A nanobody against an acyl carrier protein

The starting design was a 125-residue nanobody that sat against an acyl carrier protein from Pseudomonadota, mainly through its CDR2 and CDR3 loops.

Target sequence: MTNEEQSRTDIRRFVLEDLLLNDAASMPKDDESFLDTGTIDSTGVLEIVMFLEQSYKFKVLDRELVPENLDSIDRLVDFVKRKTHAA

Starting design: QVQLVESGGGSVQAGGSLRLSCAASGRTSSLAGTAWFRQAPGKERENVAVIYFFLGLTYYAESVKGRFTISRDNAKNTVYLQMNSLKPEDTAVYYCAAFDSDGPGDSDGGDPDYWGQGTQVTVSS

Structure prediction before any mutation:
């Protein structure tokens, strides 16, 4: 499993189990906006950020709290890839 | 590639109010947030307030908490600073500044990427 496939699996699990409390019918597709679909609110996005910081050992700066980094599973996976490969 | 233009400065008596505006143009889609800074004569420039756009997080200097409010009008690409209960020590040049999401730094205290030219606020006794 690639590092990207691993982080996608980890992120999907966190969203489903911790934020959606196993309500699979509410689970967004990987390319769907959390806030546009209303499945996860801004508080939930901050919980995802804390999960990422703990799981992947990086700090998320306030300026990095943008939709391009955080507003879907695809964007979160890409963001983790960028943060863990940054020099 | 981002231009910031401040307006709304002027003179006011202590206890009064002013509203500053910061209009952003150019490649604004990469901006994560906007801040207001001020610099009084002979003093270091200081951060007054910050708004981060995606989650709506705001921050204020202790000296202005409860008196100043930062806000954003997404439709106009404009950020405001409502300044109430003004004091003579609020007299300064106020600068609008913005943070690029790709900007440098490993902390939230990093320097803004874009700056406006400033607008004078004068509060008389």

Numbering runs sequentially along each chain, without an antibody scheme. In CDR2, binder F54 lay against target L35, L65, V66, P67, L70 and D71, and L55 against target S42, V45, L46 and L65. Binder Y52 rested on target D62 and R63, and S101 on target V66. Target R63 also met A32 of CDR1 and, in CDR3, formed a backbone hydrogen bond with D111 and a salt bridge with D113.

Nothing was measured: all structures and effects on binding were computed. Each mutant was made from, and compared with, the best design so far, called the incumbent.

1. F54Q with Y59D was predicted to be strongly destabilizing for binding. The mutant could not be placed reliably on the target. Binder F54 had covered a largely hydrophobic patch, whereas Y59 had only grazed target D62. Replacing the ring with a polar amide was the likelier cause, although an aspartate near D62 could have contributed.

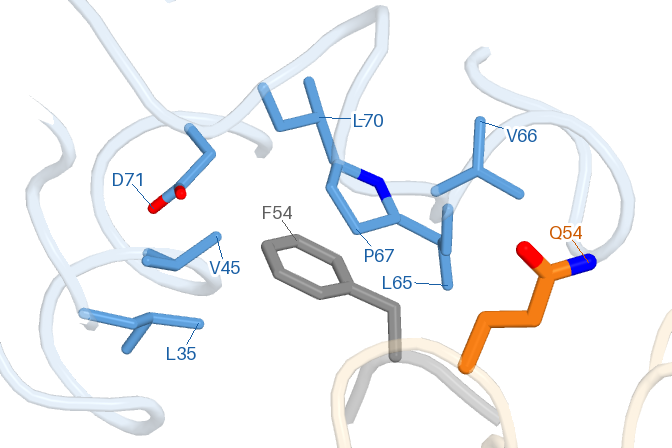
F54Q beside target L35, L65, V66, P67 and L70, with the old side chain gray, the new one orange and target residues blue. Here and below, any dashes link polar atoms that lie close in one sampled model; the text counts only contacts that most of the models share.

2. For the Y52Q and L57G mutant, the predicted strength of binding shrank sharply. No dependable pose emerged. Binder Y52 had lain against target D62 and R63, and L57 had brushed target L65. Both edits removed bulk from CDR2, which may have left the loop poorly supported.

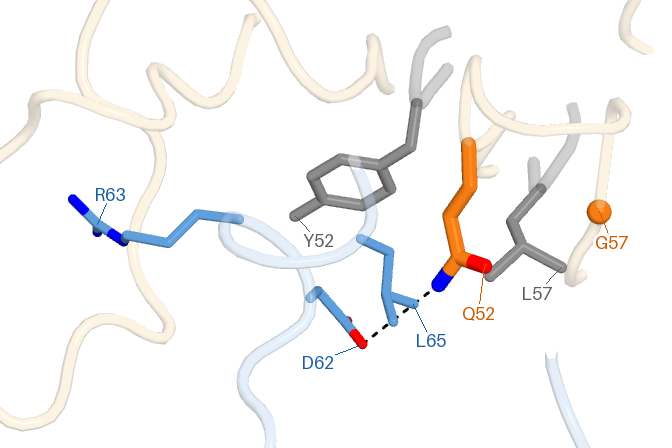
Y52Q and L57G with target D62, R63 and L65.

3. Predicted binding after Y59Q and F99L was about the same, and the incumbent stayed. Binder position 59 lost its faint contact with target D62, while leucine at 99 grazed target R63 much as phenylalanine had. Neither aromatic ring appeared essential in this design.

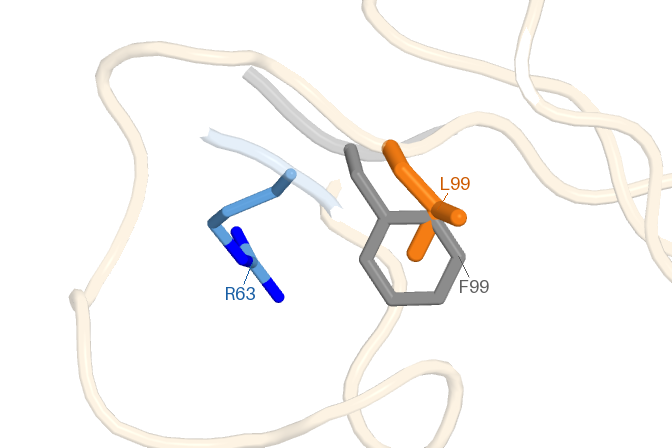
F99L near target R63.

4. Under L57N, D100G, G103A and D108E, modelled binding was worse. The pose became uncertain, although the replaced residues had been peripheral: binder L57 skimmed target L65, D100 and G103 skimmed target R63, and D108 had no lasting contact. Those contacts did not explain the loss.

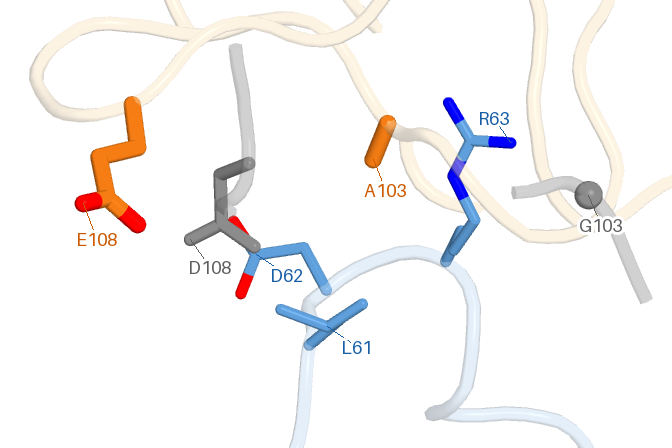
D108E and G103A, laid onto the earlier design's pose, with target L61, D62 and R63.

5. G33S with F54W had no appreciable effect on predicted binding, and was not kept. The larger ring at binder position 54 retained the phenylalanine's contacts and reached target V45, while S33 stayed off the target. Binder Y52 gained a hydrogen bond to target D62, but L55 lost target L46 and L65, so gains and losses may have cancelled.

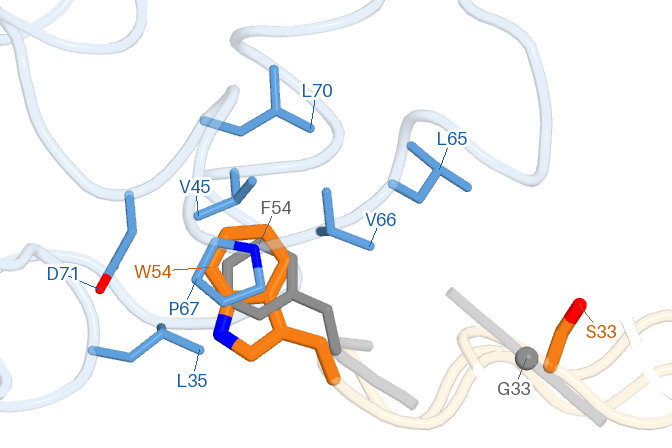
F54W and G33S, with target L35, V45, L65, V66, P67 and L70.

6. F54W with G103I was predicted to be strongly stabilizing for binding, and the mutant became the incumbent. Binder W54 again added target V45 to its contacts, while I103 in CDR3 only grazed target R63, as glycine had. Fuller coverage of the hydrophobic patch was a plausible reason. However, the same tryptophan had brought no net gain alongside G33S, so it could not take sole credit.

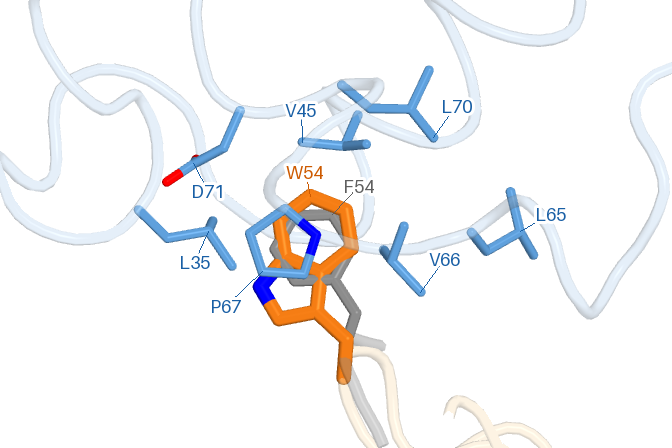
F54W among target L35, V45, L65, V66, P67, L70 and D71.

7. For the Y59F, G105Q, D106S and S107T mutant, the predicted strength of binding declined. In the new incumbent, binder Y59 leaned on target D62 and hydrogen-bonded to it; phenylalanine, lacking the hydroxyl, lost the contact. Binder Q105 settled against target L61 and R63, while positions 106 and 107 still only skimmed L61. The lost bond may have outweighed the added packing.

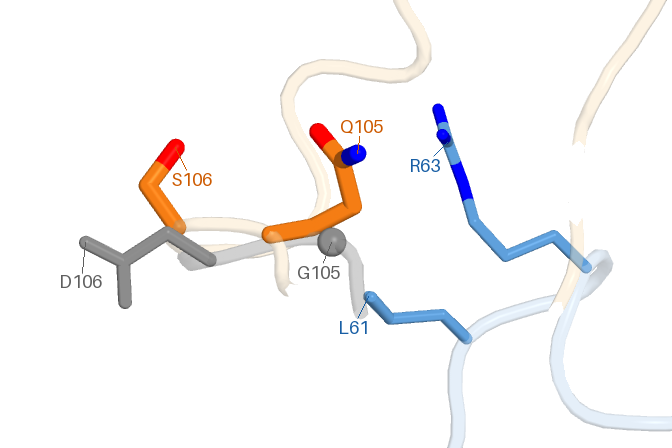
G105Q and D106S near target L61 and R63.

8. Predicted binding after Y52D and D106Y was far weaker. No reliable placement was found. Binder Y52 had rested on target D62 and R63, and an aspartate there would both remove the ring and bring a negative charge toward D62. A bulky tyrosine at 106, formerly at the margin of target L61, may also have interfered.

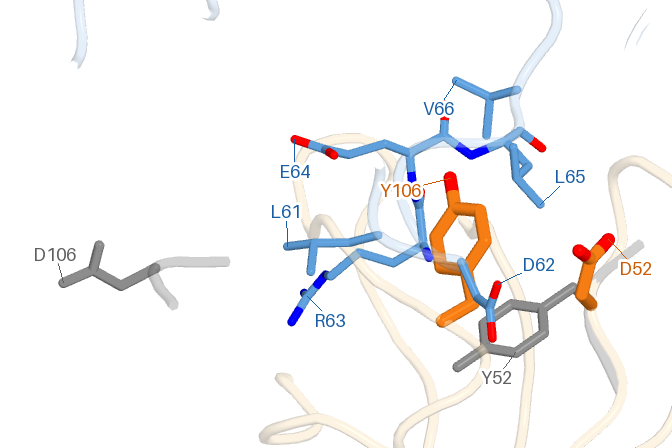
D106Y and Y52D, laid onto the earlier design's pose, with target L61, D62, R63 and L65.

9. Under F53L, F99L, I103G and G109F, modelled binding was better, and all four edits were carried forward. Binder L99 reached target D62 as well as R63, and the restored G103 made a backbone hydrogen bond to R63. F109 gave up the glycine's bond to R63 and lay against D62, while L53 stayed off the target. Elsewhere, binder Y52 gained a hydrogen bond to D62 and contact with target L65, L55 gained target V45 but lost L46, and D113 lost its salt bridge. A closer fit around D62 may have helped, though no edit was isolated.

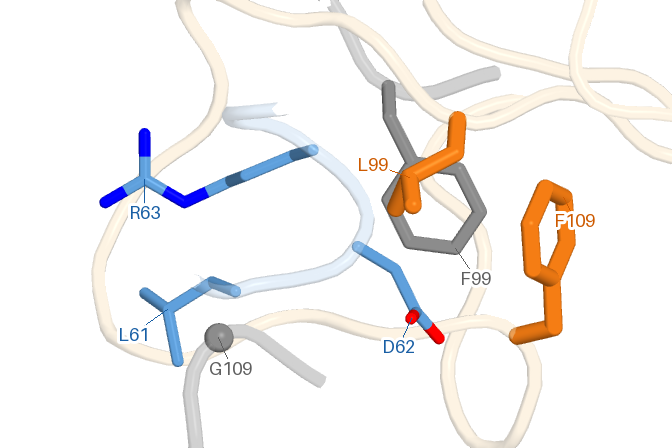
F99L and G109F beside target L61, D62 and R63.

10. L55D, D102T, G105F and S107G together were highly unfavorable in the prediction. Aspartate at binder position 55 kept target V45 but lost S42. W54 lost target L65, and S101 lost both target V66 and its backbone bond to R63. Position 105 kept its backbone bond to R63, G107 added one, and T102 remained marginal. The cost of placing a charge against nonpolar surface was a likely explanation.

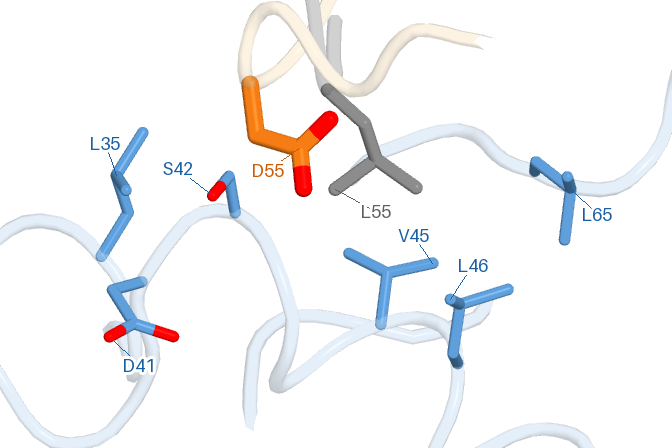
L55D with target S42, V45, L46 and L65.

11. A32I, L55R, G105I and F109W were predicted to be strongly destabilizing for binding. The mutant had no trustworthy pose. Binder L55, which had lain against target S42 and V45, again received a charge, this time positive. The other edits enlarged residues that met target R63 (A32 and G105) or D62 (F109), so crowding was also possible.

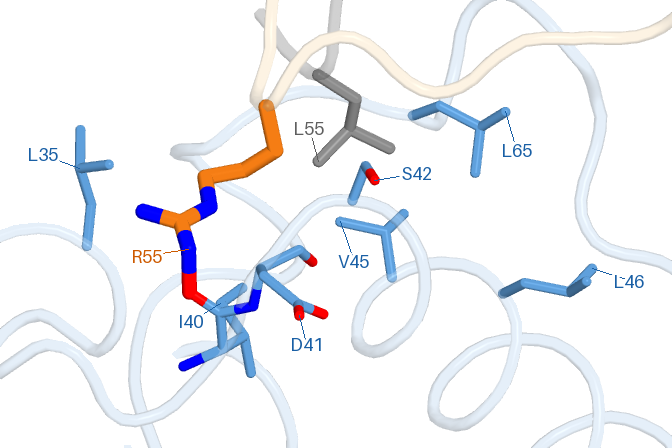
L55R near target D41, S42, V45 and L46.

12. For the L57I and D108G mutant, the predicted strength of binding grew, and it became the incumbent. Binder I57 lay against target L46, as leucine had in the previous incumbent. D108 had pressed its carboxylate close to that of target D62, and glycine probably relieved the repulsion. Around target R63, binder D100 and P104 gained backbone hydrogen bonds and D113 recovered its salt bridge, although S101 lost its bond.

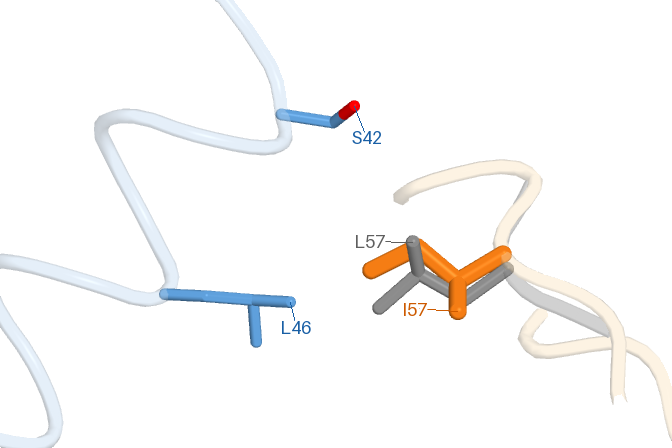
L57I with target S42 and L46.

13. Predicted binding after W54F, L99Y, D100E and S107D was much weaker. The smaller ring at binder position 54 no longer reached target V45, and Y99 lost target D62. E100 kept its backbone bond to target R63, and D107 made no lasting contact. Binder G103 and G105 lost their bonds to R63 and D106 left target L61. New backbone bonds from G108 and F109, and contact between L55 and target L46, apparently did not compensate. The result was consistent with a preference for tryptophan, without establishing it.

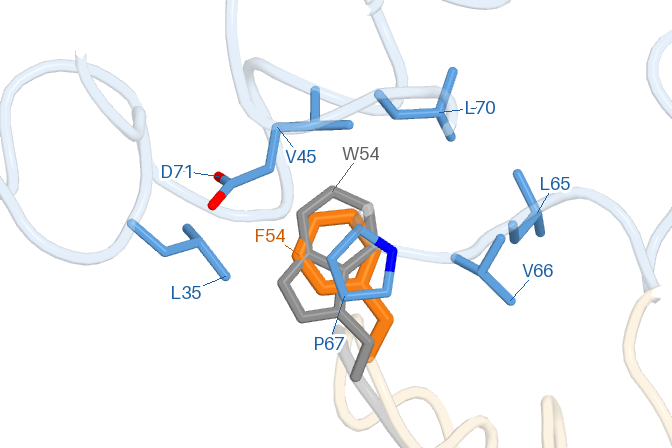
W54F among target L35, V45, L65, V66, P67 and L70.

14. Under I57G, D100W, G103E and G105N, modelled binding was worse. Binder position 57 lost target L46, which L55 picked up. N105 kept its backbone bond to target R63, but positions 100, 103 and 104 lost theirs, and the D113 salt bridge broke. Binder S30 gained contact with target V66 and a hydrogen bond to target E68. The loosened hold on R63 probably mattered more.

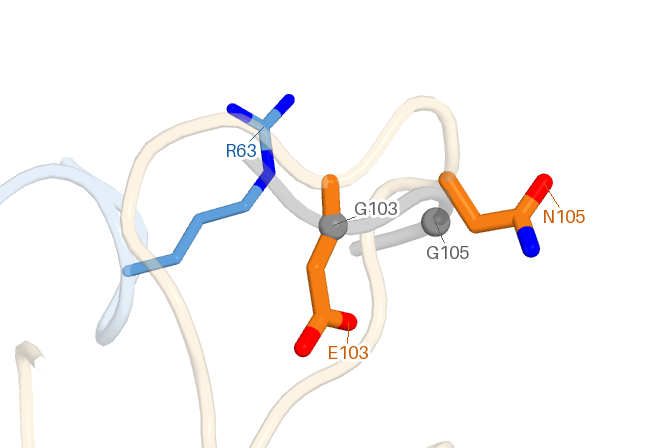
G105N and G103E beside target R63.

15. Y52K, D100I, G105L and D106E together were markedly unfavorable in the prediction. Binder K52 formed a salt bridge with target D62, but gave up the tyrosine's packing against D62 and L65. I100 and L105 lost the backbone bonds to target R63, and E106 lost target L61, while L55 gained target L46. A new charge pair was apparently no substitute for the ring and the CDR3 contacts.

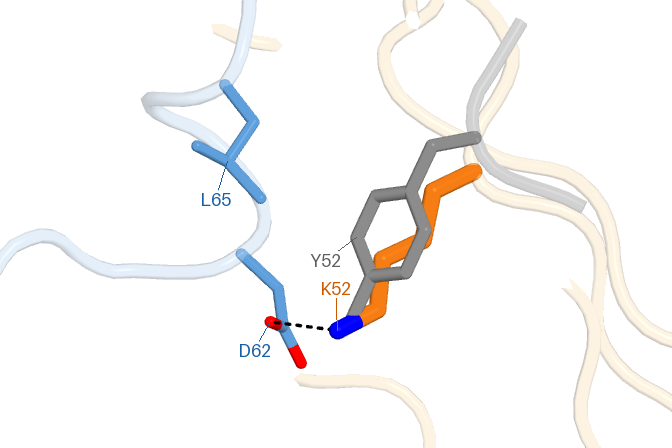
Y52K with target D62 and L65.

16. Y52R, W54Q, D100E and F109L were predicted to be strongly destabilizing for binding. The mutant could not be positioned with confidence. It lacked the binder rings that had covered target D62 and L65 (Y52), the hydrophobic patch (W54) and D62 again (F109). Their combined loss was a likelier cause than the conservative edit at 100.

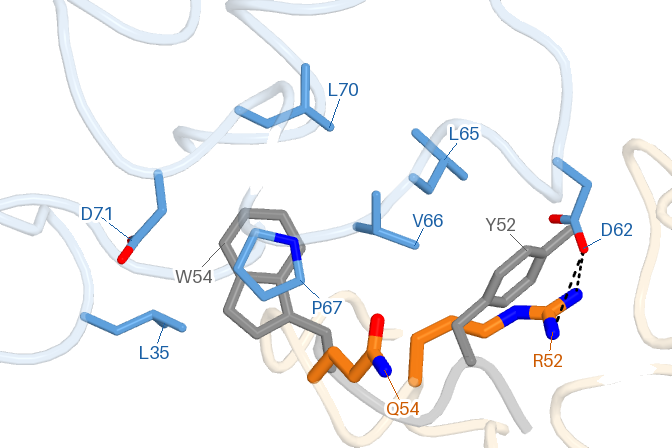
W54Q and Y52R with target L35, D62, L65, V66, P67 and L70.

The best design overall was mutant 12, which carried F53L, F54W, L57I, F99L, D108G and G109F. It was predicted to bind far better than the start, with a confidently modelled interface.

Final design: QVQLVESGGGSVQAGGSLRLSCAASGRTSSLAGTAWFRQAPGKERENVAVIYLWLGITYYAESVKGRFTISRDNAKNTVYLQMNSLKPEDTAVYYCAALDSDGPGDSGFGDPDYWGQGTQVTVSS

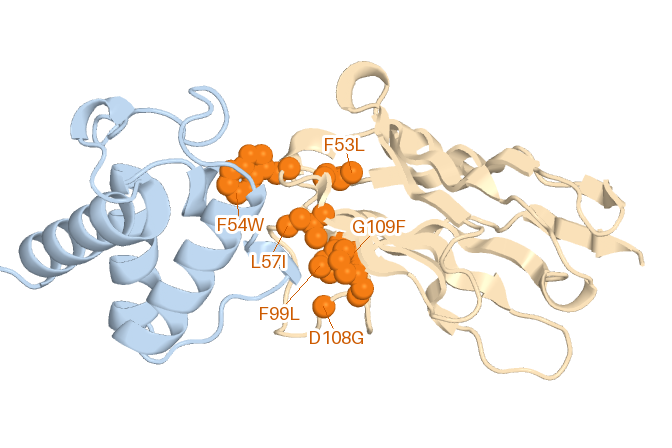
The final complex, with the target pale blue, the binder pale orange and side chains that differ from the start as orange spheres.

Because edits always came in groups, the preferences at single positions remained inferences. The predictions favored a large aromatic residue at binder position 54, tryptophan in the best design, over target L35, V45, L65, V66, P67 and L70. Beside it they favored aliphatic side chains: leucine at 55 against target S42 and V45, and isoleucine at 57 against target L46. At 52 they favored tyrosine, which could both cover target L65 and hydrogen-bond to target D62.

In CDR3, the favored arrangement set binder L99 and F109 against D62. It held target R63 through backbone hydrogen bonds at 100 and 103 to 105, with glycines at 103 and 105, and through a salt bridge from D113. The features to avoid, by these predictions, were glutamine at 54, either charge at 55, loss of the ring at 52, and an acidic side chain close to target D62, as at 108.